User: I have a target and a starting binder, and I'd like to go through some replacements in the binder one design at a time.
Target, cold shock domain-containing protein from a Bdellovibrionales bacterium: MALGRVKCFYSQQGYGFIEQNDGRPVYFHYTAWSEGGIPDRSIEGVDVDFDLLETSRGPEATNIRPLGRSGP
Starting binder, an antibody Fv made of VH and VL: VH: QVQLQQPGAELVRPGASVKLSCKASGYTSDEYFINWFKQRPDQGLEWIGRILPYIGETHYNQKFKDKAILTVDRSSSTAYMQLSSLTSEDSAVYYCTRGGDDDVDPGVPAYWGQGTSVTVSS VL: DVVMTQTPLSLPVSLGDQASISCRSSQTHLNSNGNTYVHWYLQKPGQSPKLLIYKDSNRASGVPDRFSGSGSGTDFTLKISRVEAEDLGVYFCSQETPTSNTFGGGTKLEIK

The predicted pose of the binder on its target:
Amino acid sequence: MALGRVKCFYSQQGYGFIEQNDGRPVYFHYTAWSEGGIPDRSIEGVDVDFDLLETSRGPEATNIRPLGRSGP
Amino acid sequence: QVQLQQPGAELVRPGASVKLSCKASGYTSDEYFINWFKQRPDQGLEWIGRILPYIGETHYNQKFKDKAILTVDRSSSTAYMQLSSLTSEDSAVYYCTRGGDDDVDPGVPAYWGQGTSVTVSS
Amino acid sequence: DVVMTQTPLSLPVSLGDQASISCRSSQTHLNSNGNTYVHWYLQKPGQSPKLLIYKDSNRASGVPDRFSGSGSGTDFTLKISRVEAEDLGVYFCSQETPTSNTFGGGTKLEIK
Repeated sequence: MALGRVKCFYSQQGYGFIEQNDGRPVYFHYTAWSEGGIPDRSIEGVDVDFDLLETSRGPEATNIRPLGRSGP
Repeated sequence: QVQLQQPGAELVRPGASVKLSCKASGYTSDEYFINWFKQRPDQGLEWIGRILPYIGETHYNQKFKDKAILTVDRSSSTAYMQLSSLTSEDSAVYYCTRGGDDDVDPGVPAYWGQGTSVTVSS
Repeated sequence: DVVMTQTPLSLPVSLGDQASISCRSSQTHLNSNGNTYVHWYLQKPGQSPKLLIYKDSNRASGVPDRFSGSGSGTDFTLKISRVEAEDLGVYFCSQETPTSNTFGGGTKLEIK
């Protein structure tokens, strides 16, 4: 499980990038966003945790969860 | 430290093709867009298209979709633009750009190569 | 297609003057969730363009605070509060999306 912040999201294309703690961007497809529905650009700047999947193209974020979504 | 190295000049004949290179250095990620622009004397900048090296996805200005092909060799950190069926209208300076860091989004043309001057000479 | 219309085409100034450059977009879909994807560049003679202002009003690293960007809807402005010799050149506005990247025609800032 890795930590990051949504850097940008391109809603028409359906993908975005998470900036990790070391400043490196990590690609994600919108289907990796764990909350229901298709996200929009309002997710930019949201702190997240996610699973970092090594693919043939490189690292990719999956199972992306906004931090603090598990409430009391 | 981010540098985009382009050859300074290319002299080509009408009807030929040319493959312009853009070698990236000073960073380690393929998750920045590479954009290409055309600039002719006394004219503004025209966007040709862009490529996201991580997934190979391209988007072209409709004007250039039959003129330009964008590719990338991730192992050498080099982006390419092939221009085909060259005419005098293709004589221009061609720039590659990389997206920005930090608050500047990966899609914003933030780092510019020095440009390649292409001359199509009959 | 988005068209960026820039005025004036040429802006002669004396050093120390204020300068103001206008850019109008043909489309109003430049605002989104707190971000406006309109940028400003300076191209000095013999050089490639350099990013000055990104996302309407944010100065790029190393850009002096005498440069400011502002705007809303379709109308955008770059202001230089006190022109210096290193500010001379051609200024471009642009808009940027994943599928579109359009520059204005440029404004030449020059000594009168």
Which part of the target does the binder meet?

Advisor: Residues are numbered sequentially along each chain. The complexes are modelled and the binding outcomes computed; nothing here is measured. The site is rich in rings: target Y10, Y15, F17 and Y27, with P25 beside them. Around these lie basic K7, R41 and R57, acidic D40 and E44, and polar Q12 and Q13. VH covers most of the ring-rich surface: F33 and L52 meet Y15 and F17, and Y54 reaches Y27, R57, G58 and P59. VL sits nearer Q13, R41 and E44. This starting binder is the reference until a design is predicted to beat it.

User: The first design pairs VH Y54I, in CDR-H2, with VL Y37K, in CDR-L1. In the computational model, does the pair tighten or loosen the complex?

Advisor: It loosens the modelled complex, so the reference stays. VH Y54 lies against target Y27, R57, G58 and P59, and its side chain hydrogen-bonds to the backbone of G58 and P59. VL Y37 has only a slight contact with E44. The model places neither new side chain reliably. Isoleucine has no ring and cannot form those hydrogen bonds, which may explain the loss, but the pair leaves the blame unassigned.

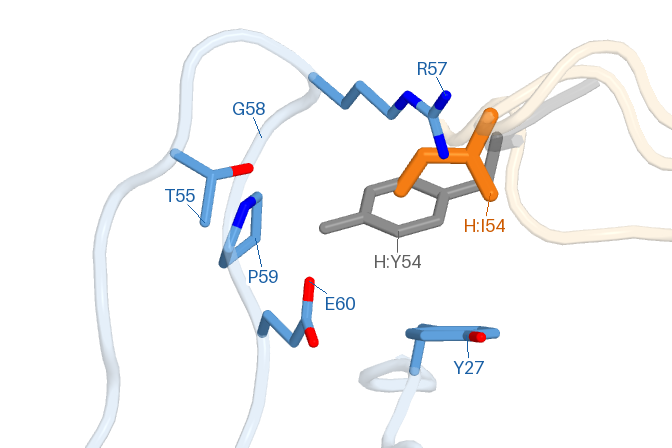
VH Y54I near target Y27, R57, G58 and P59, with the old side chain gray, the new one orange and the target's residues blue. Dashes in these pictures mark polar contacts in a single prediction; the text follows the consensus of the predictions, so the two can differ.

User: Does VH Y32W, in CDR-H1, bring about stronger predicted binding than the reference?

Advisor: No, predicted binding weakens, and the reference stays. Y32 rests on target P25. W32 is also aromatic but larger, and its position can't be read with confidence. Perhaps the extra bulk is hard to fit here.

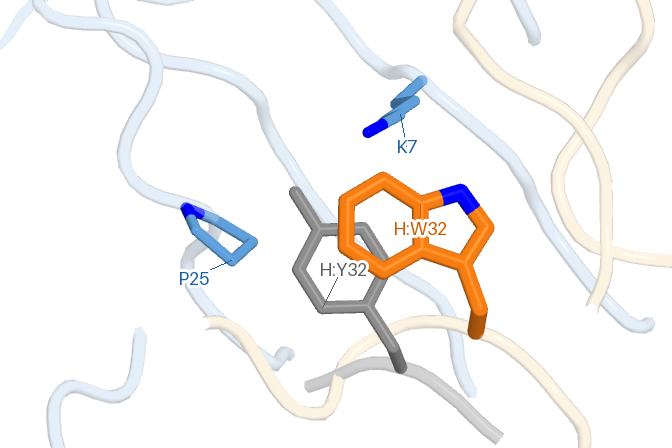
VH Y32W near target K7 and P25.

User: Take VH I55L, in CDR-H2, with VL P98T, in CDR-L3. Tighter or looser predicted binding?

Advisor: Neither, really; the reference stays. L55 keeps I55's contacts with target Y27 and R57 and adds Y15. At VL 98, threonine keeps proline's contact with Y10 but exchanges Q13 for R41. Elsewhere, VH H59 reaches Q13 and VL N31 reaches R41, while VH Y32 leaves P25 and VL N35 loses its hydrogen bond to E44. The gains and losses plausibly cancel.

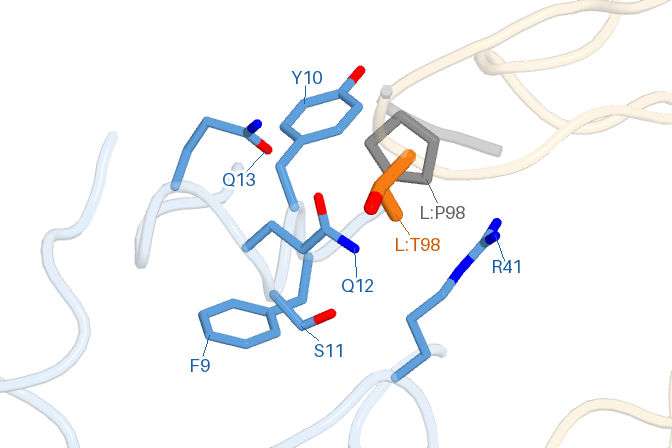
VL P98T near target Y10, Q12, Q13 and R41.

User: Now VL P98T again, this time with VH E31I in CDR-H1. Hypothetically, would that make the binder worse at binding the target, or better?

Advisor: Better, by prediction, so both replacements carry forward into a new reference. E31 touches target F17 and Y27; I31 keeps F17 and takes up P25 instead of Y27. T98 retains Y10 and Q13 and adds hydrogen bonds to Q12 and Q13. An uncharged, greasy side chain probably suits F17 and P25 better than a charged one. P98T made little difference alongside I55L, which hints at E31I, but neither replacement was tried alone.

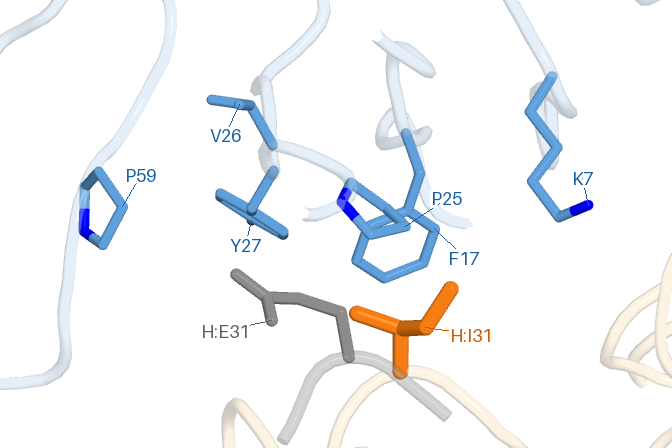
VH E31I near target F17, P25 and Y27.

User: Could you give me your verdict on VH E57T, in CDR-H2: a help, a hindrance, or neither for predicted binding?

Advisor: A hindrance, so the reference stays. E57 hydrogen-bonds to target Y15 and lies against it; T57 has no lasting contact with the target. The modelled pose also shifts, costing Y54 its hydrogen bonds to the G58 and P59 backbone and D102 its backbone hydrogen bond to K7. Threonine is polar but shorter, and probably can't reach Y15 as glutamate does.

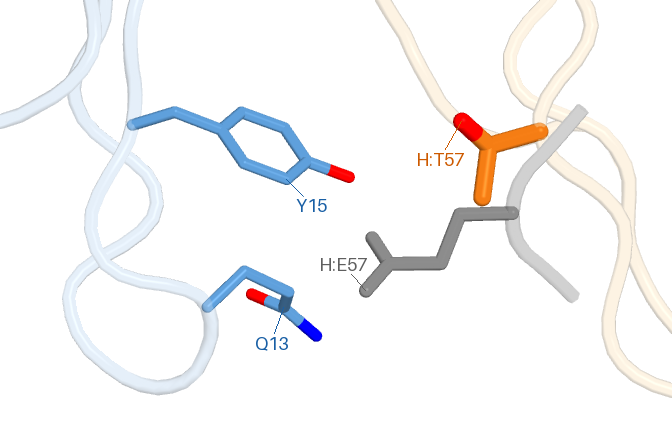
VH E57T near target Q13 and Y15.

User: In the computational model, do VH Y54E, in CDR-H2, and VH P106I, in CDR-H3, tighten or loosen the complex together?

Advisor: They loosen it greatly, and the reference stays. Y54 still spans target Y27, R57 and G58, with hydrogen bonds to the G58 and P59 backbone, while P106 touches K7 and C8. Neither new side chain has a dependable modelled position. Losing the ring at 54 is a likely contributor, since glutamate cannot replace its aromatic surface, but P106I may share the blame.

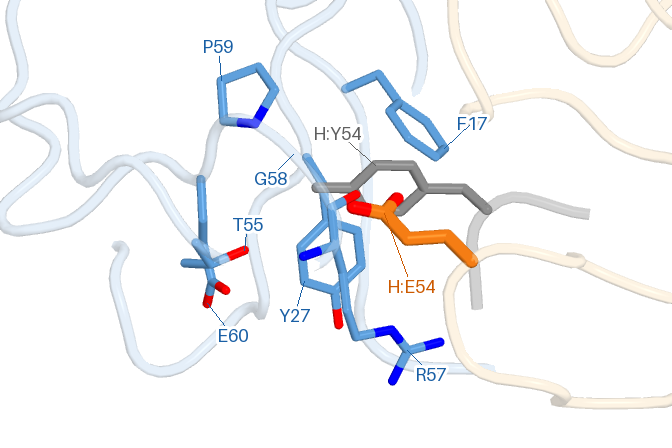
VH Y54E near target Y27, R57, G58 and P59.

User: Do VL S32F, in CDR-L1, and VL T99E, in CDR-L3, bring about stronger predicted binding than the reference?

Advisor: No; predicted binding matches the reference, which stays. S32 touches target D40 and hydrogen-bonds to the backbone of R41. F32 gives up both but lies against R41. At 99, threonine only grazes Q12 and Q13, whereas glutamate settles on Q12. VH D105 gains a salt bridge with K7, but VL N33 loses R41 and its hydrogen bond to E44. That looks like an even trade.

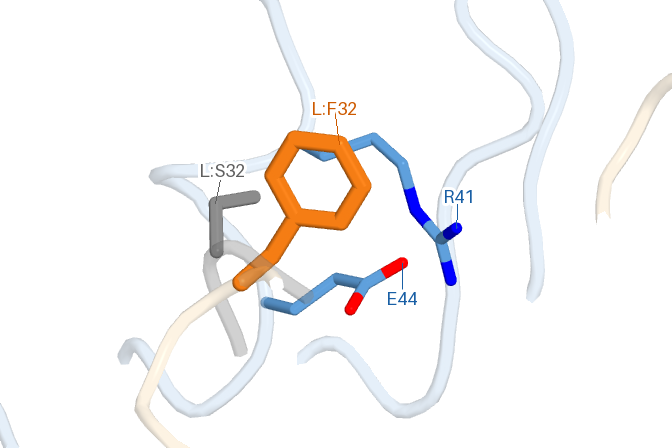
VL S32F near target R41 and E44.

User: Next, VH L52Y, in CDR-H2, with VH P106M, in CDR-H3. Tighter or looser in prediction?

Advisor: Much looser, and the reference stays. L52 sits on target Y15 and F17, and P106 on K7 and C8. Neither replacement can be placed with confidence. Tyrosine is bulkier and more polar than leucine, so it may fit poorly against Y15 and F17, though the pair can't show which replacement does the damage.

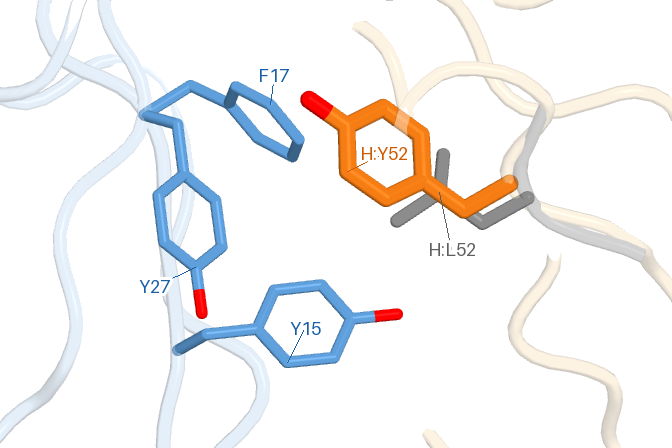
VH L52Y near target Y15, F17 and Y27.

User: Hypothetically, would VH F33L, in CDR-H1, plus VL T99L, in CDR-L3, make the predicted binding worse or better?

Advisor: Worse, so the reference stays. F33 lies on target Y10 and Y15. L33 keeps Y10, with a backbone hydrogen bond to it, but loses Y15. L99 merely grazes Q12 and Q13, as T99 does. The pose shifts: VH E57 loses Y15 entirely, and Y54 loses its hydrogen bond to the G58 backbone while gaining F17. Those lost polar contacts may outweigh the gains.

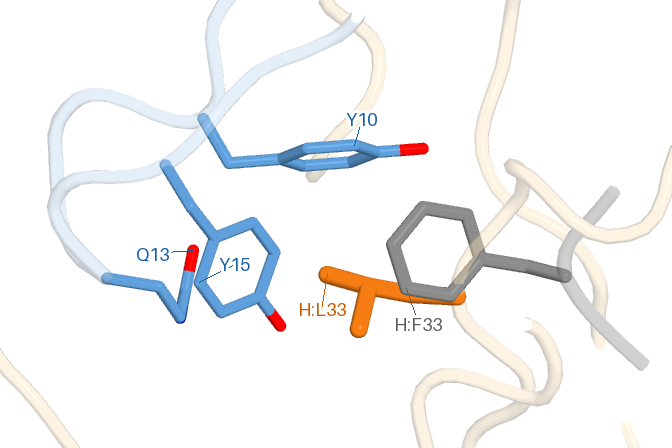
VH F33L near target Y10, Q13 and Y15.

User: What's your verdict on VH F33I, in CDR-H1, with VH P106V, in CDR-H3: a help, a hindrance, or neither?

Advisor: Neither, really, in prediction; the reference stays. I33 keeps target Y10 but loses Y15. V106 leaves K7 and C8 for F17 and P25. The backbone hydrogen bond from G107 to Y10 disappears, but so does the crowding of like charges between D105 and E44. Valine's greasy contacts with F17 and P25 may make up for what is lost.

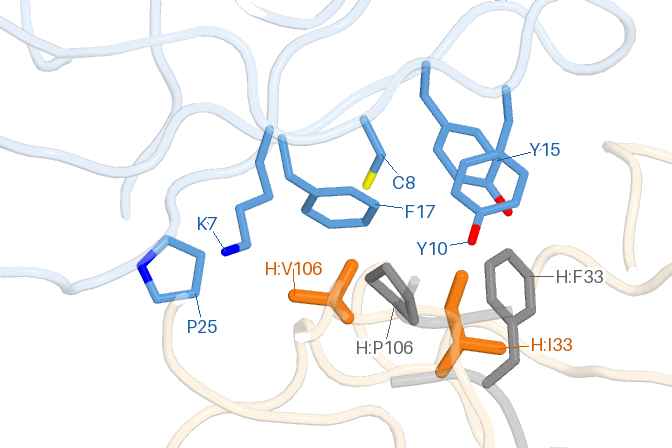
VH F33I and P106V near target K7, C8, Y10, Y15, F17 and P25.

User: In the computational model, does VH E57V, in CDR-H2, tighten or loosen the complex?

Advisor: Neither; the modelled complex is about as strong as before, and the reference stays. V57 cannot form E57's hydrogen bond to target Y15 and only skims that residue. The pose shifts, and I31 gains K7, C8 and a backbone hydrogen bond to Y10, while F33 loses Y15 and Y54 loses Y27 and R57. The new I31 contacts may compensate, so losing the glutamate isn't always costly.

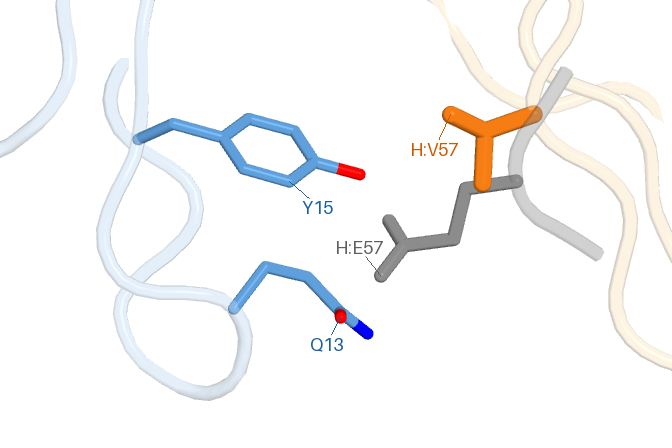
VH E57V near target Q13 and Y15.

User: Does VH P106T, in CDR-H3, bring about stronger predicted binding than the reference?

Advisor: No, predicted binding weakens, and the reference stays. P106 touches target K7 and C8; T106 gives them up for a hydrogen bond to Y10. I31 gains K7 and Y54 gains F17, but Y54 loses its hydrogen bond to the G58 backbone and D102 its backbone hydrogen bond to K7. One new polar contact probably doesn't repay those losses.

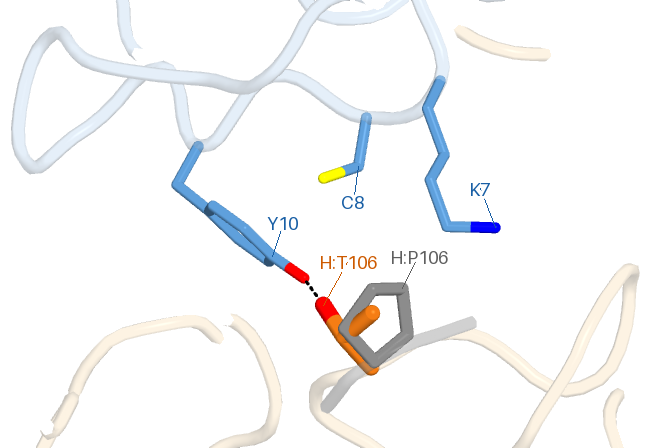
VH P106T near target K7, C8 and Y10.

User: Consider VH Y32H, in CDR-H1, with VH Y54W, in CDR-H2. Tighter or looser predicted binding?

Advisor: Much tighter, so both replacements carry forward into a new reference. At 32, neither tyrosine nor histidine holds a steady contact with the target. At 54, tryptophan gives up the hydrogen bonds to the G58 and P59 backbone, but it covers target F17, P25, Y27, R57, G58 and P59. Its larger aromatic surface probably suits this ring- and proline-rich patch. The contacts point to Y54W, though Y32H was not tested separately.

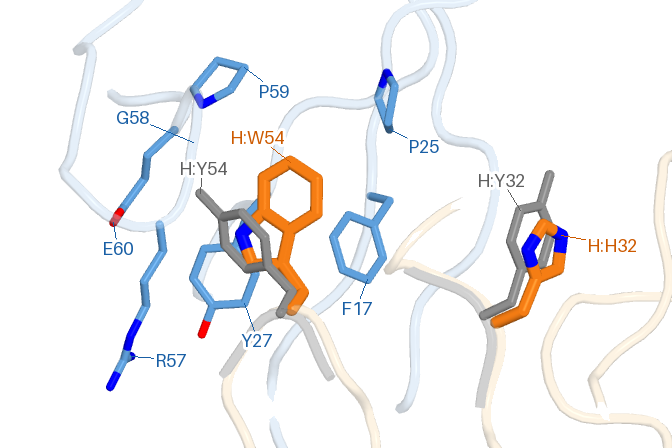
VH Y32H and Y54W near target F17, P25, Y27, R57, G58 and P59.

User: Hypothetically, would VH S29F, in CDR-H1, make the predicted binding worse or better?

Advisor: Worse, and the reference stays. S29 just brushes target P25, and F29 finds no lasting contact. The pose shifts: D102 exchanges its backbone hydrogen bond to K7 for one to R41, and D105 loses its hydrogen bond to Y10. Phenylalanine's bulk may disturb the fit without earning a contact of its own.

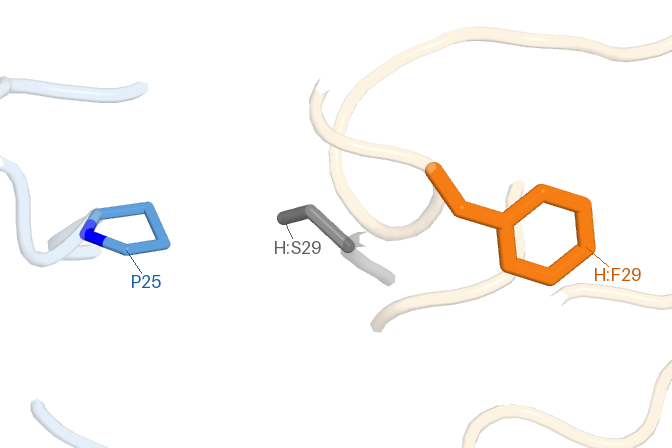
VH S29F near target P25.

User: And your verdict on VH V104I, in CDR-H3: a help, a hindrance, or neither?

Advisor: A help, by prediction, so it carries forward into a new reference. Neither V104 nor I104 steadily touches the target, so direct contact doesn't explain the gain. Around it, F33 regains target Y15, D105 lies against Y10, and VL N31 reaches R41. The slightly larger greasy side chain may support the loop from within, but that is a guess.

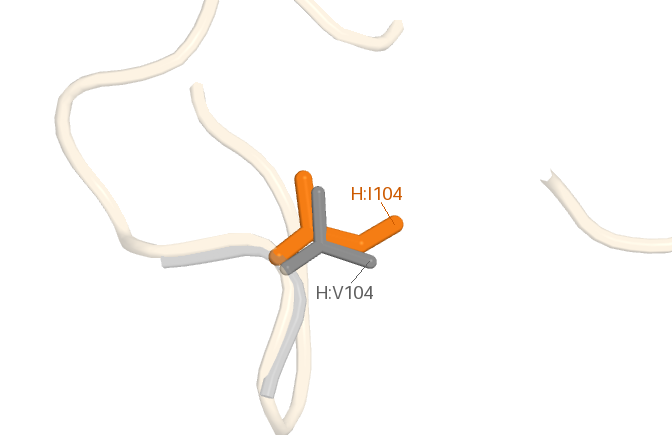
VH V104I, with no target residue close enough to be drawn.

User: In the computational model, do VH E57D, in CDR-H2, and VL S32I, in CDR-L1, tighten or loosen the complex?

Advisor: They loosen it greatly, and the reference stays. D57 keeps both the hydrogen bond to target Y15 and the contact with it. I32 touches R41 but loses D40 and the hydrogen bond to the R41 backbone. D105 also leaves Y10, and VL N31 leaves R41. These changes don't explain so large a drop, and the pair doesn't show which replacement causes it.

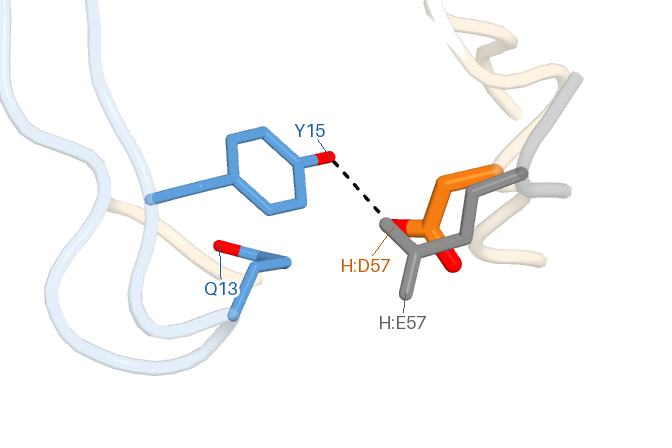
VH E57D near target Q13 and Y15.

User: Which design comes out best overall, and what does it carry?

Advisor: The one that added V104I. It has VH E31I, Y32H, Y54W and V104I, plus VL P98T, and is predicted to bind far better than the starting binder.
Best design: VH: QVQLQQPGAELVRPGASVKLSCKASGYTSDIHFINWFKQRPDQGLEWIGRILPWIGETHYNQKFKDKAILTVDRSSSTAYMQLSSLTSEDSAVYYCTRGGDDDIDPGVPAYWGQGTSVTVSS VL: DVVMTQTPLSLPVSLGDQASISCRSSQTHLNSNGNTYVHWYLQKPGQSPKLLIYKDSNRASGVPDRFSGSGSGTDFTLKISRVEAEDLGVYFCSQETTTSNTFGGGTKLEIK

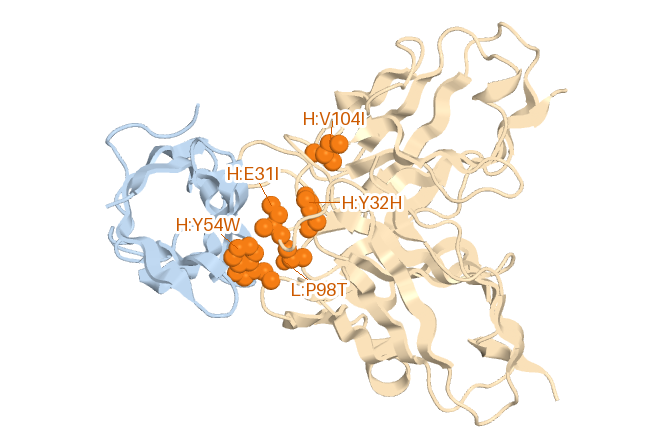
The whole complex, with the target pale blue, the binder pale orange and the side chains that differ from the start shown as orange spheres.

User: So what does this target want from a binder?

Advisor: The predictions favor a broad aromatic side chain at VH 54, over target F17, P25, Y27 and the R57–P59 stretch. Tryptophan appears in the largest gain, while isoleucine and glutamate appear only in losing designs.

Next to it, VH 31 seems to want a greasy side chain against F17 and P25, though E31I came with P98T. Leucine at VH 52 suits Y15 and F17; tyrosine there was part of a much weaker design. At VH 33, phenylalanine covers Y10 and Y15. Isoleucine was tolerated alongside P106V, while leucine was in a weaker pair.

VH E57 offers Y15 a hydrogen bond. Threonine weakens predicted binding, valine does not, and aspartate's part in its poor pair is unclear. Proline at VH 106 is a sound default: threonine hurts on its own, and valine is tolerated in a pair.

On VL, small polar side chains suit the edge: T98 by Y10, T99 by Q12, and S32 and N33 around D40, R41 and E44. The evidence is softer here, since every VL replacement was tried as part of a pair.

Avoid adding bulk at VH 29 or 32, where phenylalanine and tryptophan respectively weaken predicted binding. And don't judge by contacts alone: V104I helps in the model without touching the target.